# Minibinder design against bacterial adenosylmethionine decarboxylase

Target, bacterial adenosylmethionine decarboxylase: MHFGEHVTIDGYGGDPDLLDSEVAVRSSLEELCNVLKMHMIITPVVVEASDNGIKDPGGWSGFVMIAESHISIHTFPRRRFVSADVYTCQNGLNPEFISDFFKKKFQLEEVEMNFIKRGEKYPEHNLV

Starting minibinder: SKPLSEENNAIFEKAVKEAAKSMQERGGPMTRDEALAVRQAMAGTPLDRYFDHVYDFLNRHFGN

Predicted complex (target, then binder):
Amino acid sequence: MHFGEHVTIDGYGGDPDLLDSEVAVRSSLEELCNVLKMHMIITPVVVEASDNGIKDPGGWSGFVMIAESHISIHTFPRRRFVSADVYTCQNGLNPEFISDFFKKKFQLEEVEMNFIKRGEKYPEHNLV
Amino acid sequence: SKPLSEENNAIFEKAVKEAAKSMQERGGPMTRDEALAVRQAMAGTPLDRYFDHVYDFLNRHFGN
């Protein structure tokens, strides 16, 4: 048992139109919460990031809050790239499922995934 | 935690979008005034305890 889990997703070669779609970004958060059986405290907030002519070529950033958890996403359509994070204070995330979810959602050619267990020495009785 | 009402959700979303726009136009980390506006939109709602998450999100994605 451990305190929490964090899955990171970095996806490459995605469909620029899906990555540049507020609707697709918003629905990715809603759909992932639903299939993970996570109850949203808010509807997802999705905000357009402007091209600043330096590092950030523009795209979409969004998040959704679940009790002691959250999901966030940032897309870079012109780089065909997405970065997403799933944080939870629970155990049982399926990182391969989450990776496959984003791969299908944005038609990614490749996905980098990391699965991080947080607080492996944290006693189970303190989790209540 | 209970879901936000539709009215409070709209107020919160507007505040986050306005802060992100202000940060992007200015090109820097969240200011005290931007943070206060977001905090005020969260006050008295189930989101009170999540300010640090929203703050980190905005700075990570819009604070450059």

Binding was never measured; all structures and outcomes here are computed predictions.

## The binder's loops and helix 1

The first trial, R49L, replaced a binder loop arginine that formed a salt bridge with target E68. The swap was expected to leave the complex about as strong as before, so the starting design remained the current lead. Leucine made no lasting contact, suggesting that the bridge contributed little.

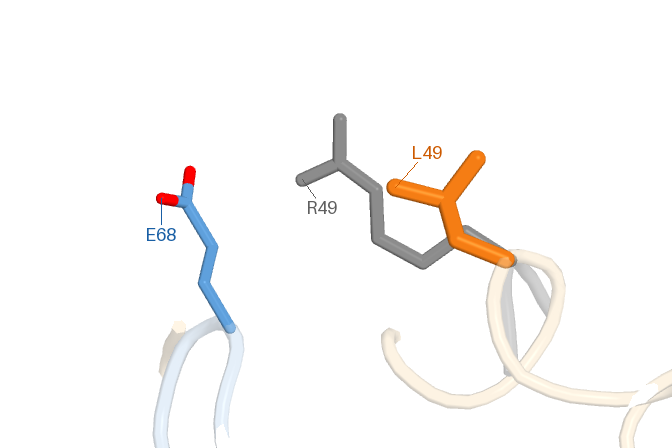
R49L beside target E68, with the old side chain gray, the new one orange and the target blue. In every panel, a dashed line is a polar contact in that particular model; only those that persist from model to model count as bonds in the text.

N9A removed a helix 1 amide that rested against target I42 and hydrogen-bonded to T43, including its backbone. The variant was predicted to bind worse. Alanine kept none of these contacts, probably because it is short and has no polar group to offer T43.

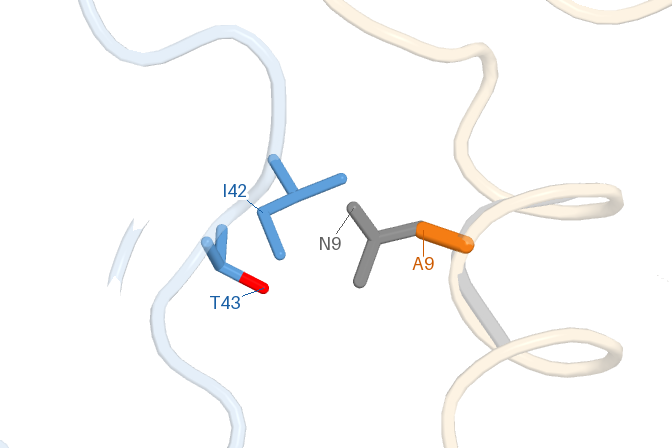
N9A beside target I42 and T43.

Next, N8D changed a residue with no stable target contact, and V16L one that touched target V45. Against the current lead, the pair kept predicted affinity near baseline and was not retained. Binder D8 stayed unengaged, and L16 only grazed target V45 and V47. Gains and losses elsewhere may have balanced out.

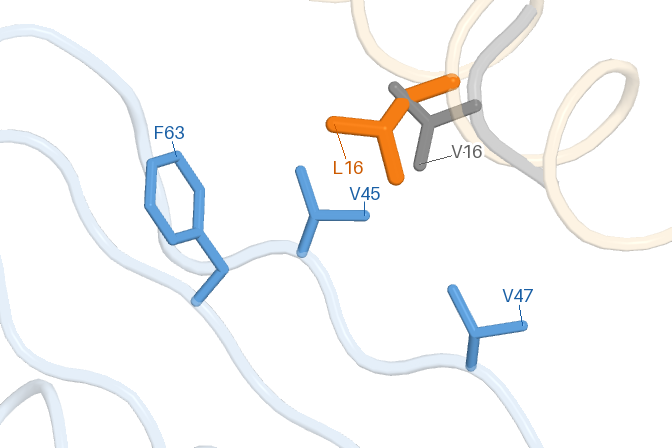
V16L near target V45, V47 and F63.

S1F, P3L, R49A and V54F came together. On the target, the old residues had respectively touched I41, brushed M40 and I41, paired with E68 and leaned on F63. With these swaps, computed affinity fell. The binder could not be placed reliably, leaving no contacts to explain the loss.

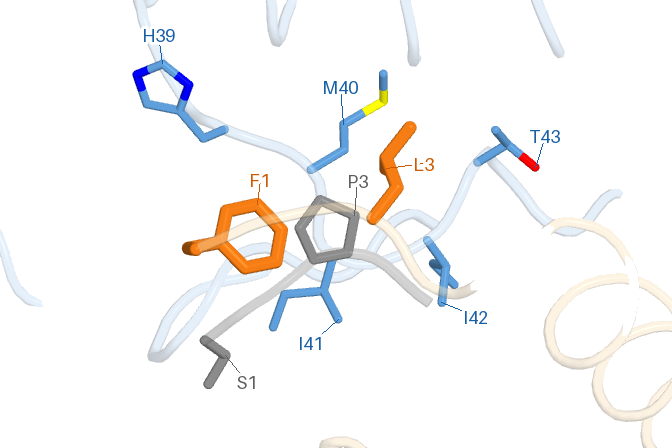
P3L and S1F along target H39 to T43.

E13P replaced a glutamate lying against target V45. It was expected to weaken the complex greatly, and no dependable binding arrangement emerged. Proline cannot donate a backbone hydrogen bond, so it plausibly disrupted helix 1.

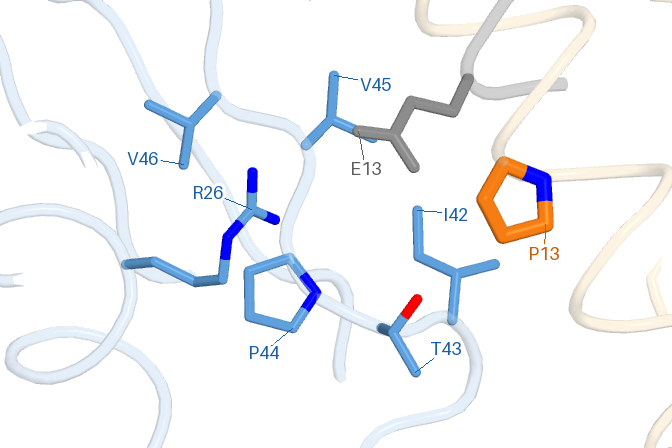
E13P near target T43, P44 and V45.

## The target loops around D56 and T43

Q24R was paired with H53E. Binder Q24 had touched target A49 and hydrogen-bonded to the backbone of E48 and S50, while binder H53 lay against target M65 and H70. This variant was predicted to bind better and became the current lead.

On the target, the arginine kept the S50 bond, reached N52 and formed a salt bridge with D56, while the glutamate retained only H70. Binder H61 also gained a hydrogen bond to target D56. A long, positive side chain seems suited to this acidic loop, though neither swap was tested alone.

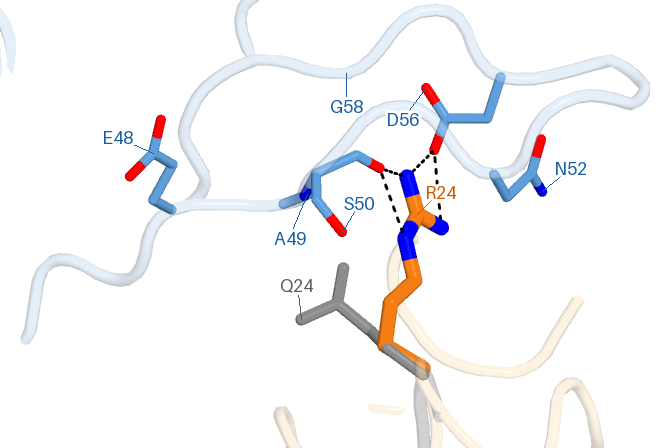
Q24R beside target S50, N52 and D56.

The next trial combined N9Q, E13A, R24Q and M42I. The first three positions touched target I42 and T43, V45, and the D56 loop, respectively; binder M42 had no regular partner. Relative to the current lead, the set lowered predicted affinity. Binder Q9 kept the bonds to target T43, but A13 only skimmed the target and Q24 lost its reach to target N52 and D56. Either loss could have contributed.

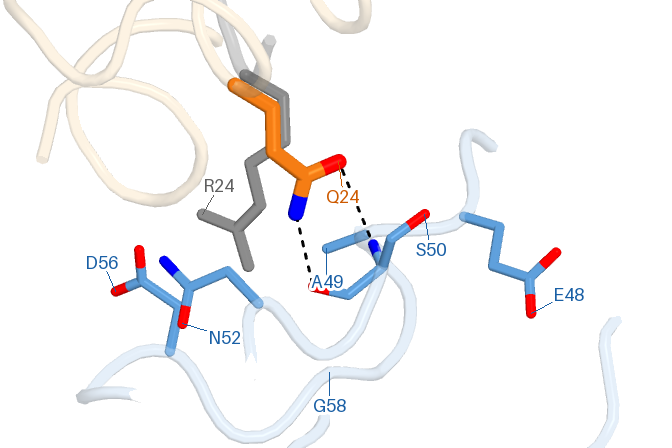
R24Q beside target A49, S50 and D56.

R24K changed the arginine paired with target D56, alongside N64I at the binder's end, which had brushed target N52. With both introduced, modelled affinity fell sharply. Lysine kept the salt bridge and the bond to target S50, while isoleucine made no lasting contact. Binder R60 lost target H74, and binder H61 lost target D56 and F76. Preserving the charge was apparently insufficient, but the damage cannot be assigned to either swap.

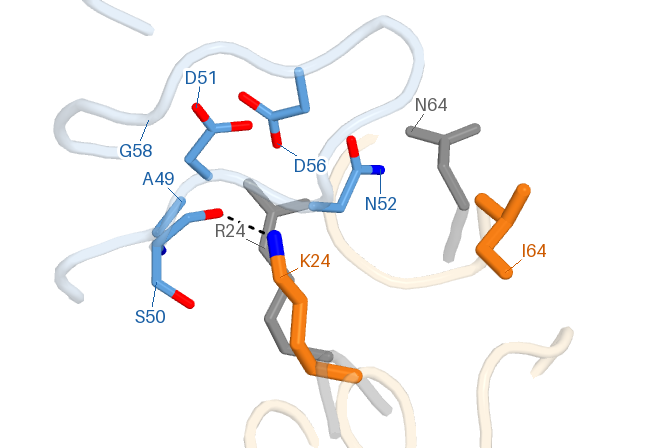
R24K and N64I near target S50, N52 and D56.

N9Q was then tried alone, at the asparagine contacting target I42 and T43. It was expected to strengthen the complex and joined the current lead. Glutamine preserved the hydrogen bonds and added packing against T43, and binder E53 picked up target M65. The longer amide probably fitted more snugly, which points to its companion swaps as the source of the earlier loss.

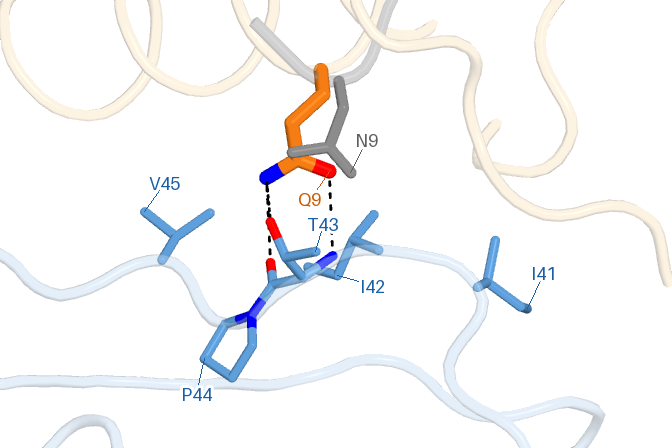
N9Q beside target I42 and T43.

## The target's sheet and its edges

E7K, V16L, Y55W and F57Y were introduced together. Binder E7 and Y55 had no stable target contacts, V16 touched target V45, and F57 lay across target S61, G62, F63 and H74. Compared with the current lead, the combination raised predicted affinity, and all four swaps were carried forward.

Tyrosine hydrogen-bonded to target S61 while covering G62, F63 and S72, and binder R60 gained a hydrogen bond to target S72. Leucine stayed on target V45, and binder K7 and W55 remained unengaged. A ring bearing a hydroxyl plausibly suits this partly polar surface, although its contribution was not isolated.

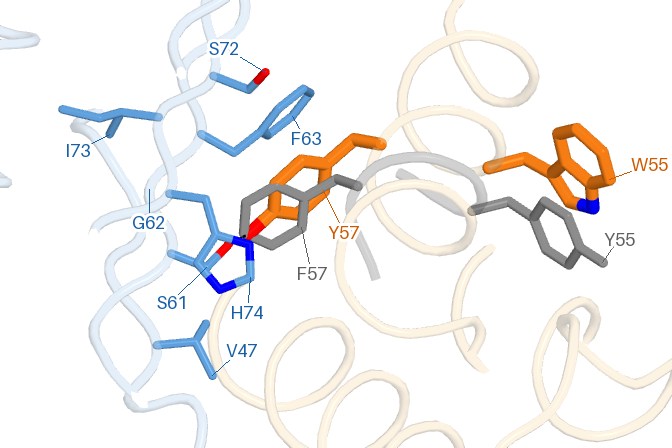
F57Y and Y55W with target S61, G62, F63 and S72.

E13I again replaced the glutamate against target V45. With isoleucine there, computed affinity dropped steeply, and the binder's placement became uncertain. Isoleucine branches close to the backbone and may, like proline, have suited this helical site poorly, but no contacts were available to confirm that.

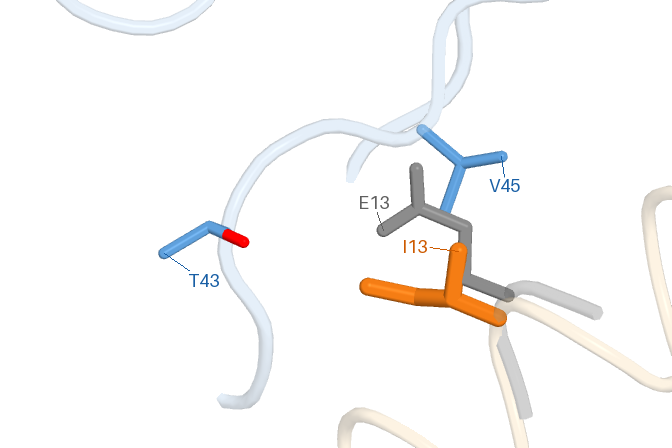
E13I beside target T43 and V45.

Q9Y, K17V, E53L and Y57Q altered four contacting residues, whose target partners included T43, V47, H70 and F63, respectively. The set was expected to weaken the complex severely and yielded no trustworthy arrangement. Losing the amide at position 9 or the ring at 57 could explain this, but the effects cannot be separated.

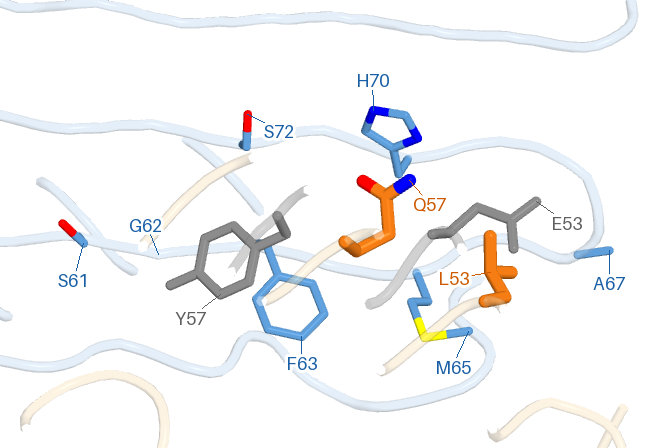
Y57Q and E53L over target S61, F63, M65 and H70.

K2F replaced a lysine that grazed target I41, and F12M a ring seated on target I42 and V45. The variant was predicted to bind far worse. The binder shifted: F2 settled against target I41, M12 had no lasting contact, and L4 lost its backbone hydrogen bond to target I41. The old ring may have anchored helix 1, or the new one may have displaced the binder's opening loop.

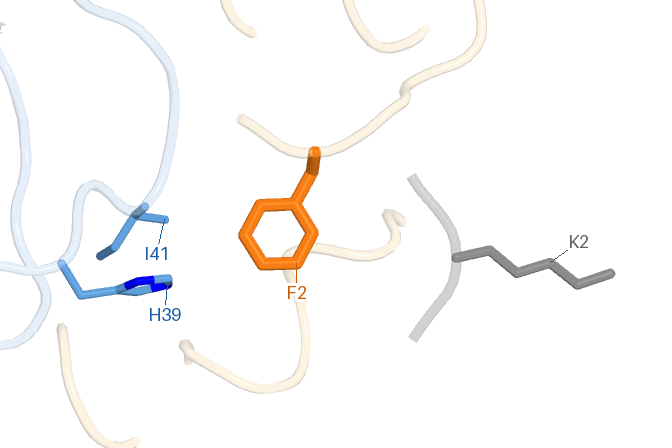
K2F near target H39 and I41, with the old binder overlaid on the new pose.

P3D and R24H changed a proline lightly touching target M40 and I41 and the arginine holding target S50, N52 and D56. With the current lead as baseline, they greatly lowered predicted affinity. No reliable placement was found. Histidine is shorter than arginine and mostly neutral, so it may have forfeited the salt bridge, though P3D could also have mattered.

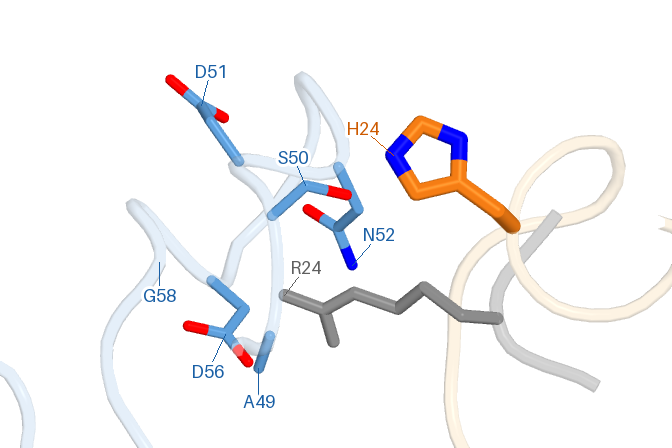
R24H near target S50, N52 and D56, with the variant overlaid on the earlier pose.

Q9T, K17Y, R49H and H61S followed. Binder Q9 had engaged target I42 and T43, K17 lay on target V45 and V47, and R49 by now lacked a steady partner. Binder H61 hydrogen-bonded to target S61 and touched I73 and H74. With these swaps, modelled affinity fell a long way, and the binding geometry was unresolved. The shorter side chains at 9 and 61 perhaps could not reach their partners.

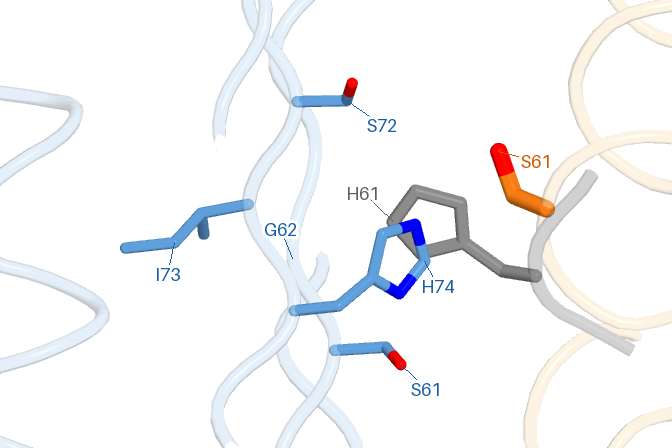
H61S beside target S61, I73 and H74.

F62L replaced a ring resting on target V47, A49 and S61. It was expected to weaken the complex greatly. Leucine only brushed target F63, and the binder shifted, separating its F12 from target V45 and its R24 from target S50 and N52. The broad aromatic ring probably helped seat the whole binder.

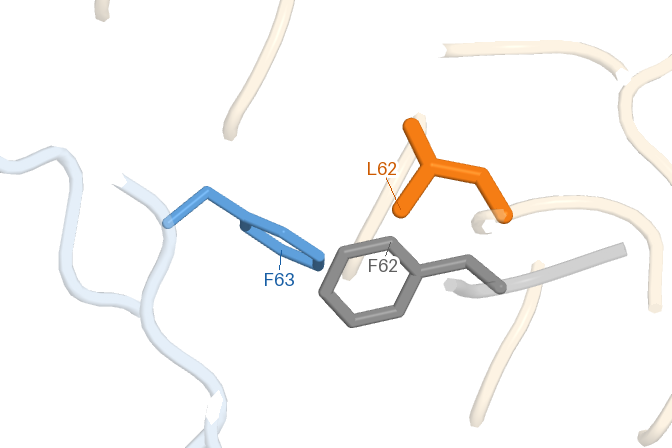
F62L near target F63, with the old binder overlaid on the new pose.

## The interface as a whole

The best design carried E7K, N9Q, V16L, Q24R, H53E, Y55W and F57Y, and was predicted to bind far better than the starting design.

Final sequence: SKPLSEKNQAIFEKALKEAAKSMRERGGPMTRDEALAVRQAMAGTPLDRYFDEVWDYLNRHFGN

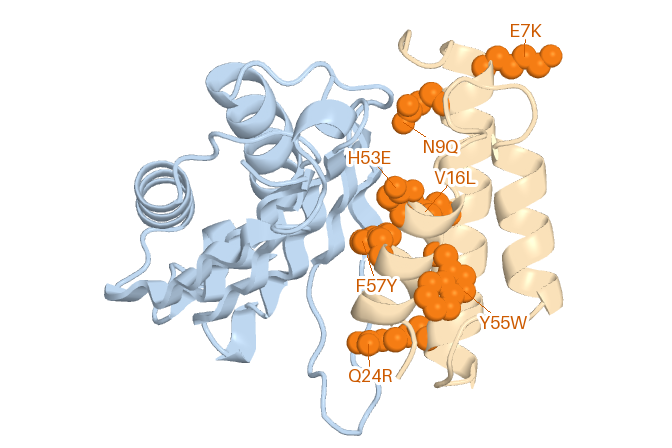
The final complex, with the target pale blue, the binder pale orange and the changed side chains as orange spheres.

The predictions favor a binder that covers the target's hydrophobic I41, I42, V45, V47, F63 and M65 and adds polar contacts around them. Single swaps give the clearest support to phenylalanine at binder position 62 and an amide at 9, preferably glutamine, facing target T43. Combined swaps suggest arginine at 24 for target D56, tyrosine at 57 for target S61 and F63, and phenylalanine at 12. The best model also kept the backbone bond from binder L4, packing from L47, Y50 and V54, and polar contacts from R60 and H61.

The predictions argue against proline or isoleucine at binder position 13, alanine at 9 and leucine at 62. The salt bridge from binder R49 appeared dispensable, and position 16 seemed to accept either valine or leucine.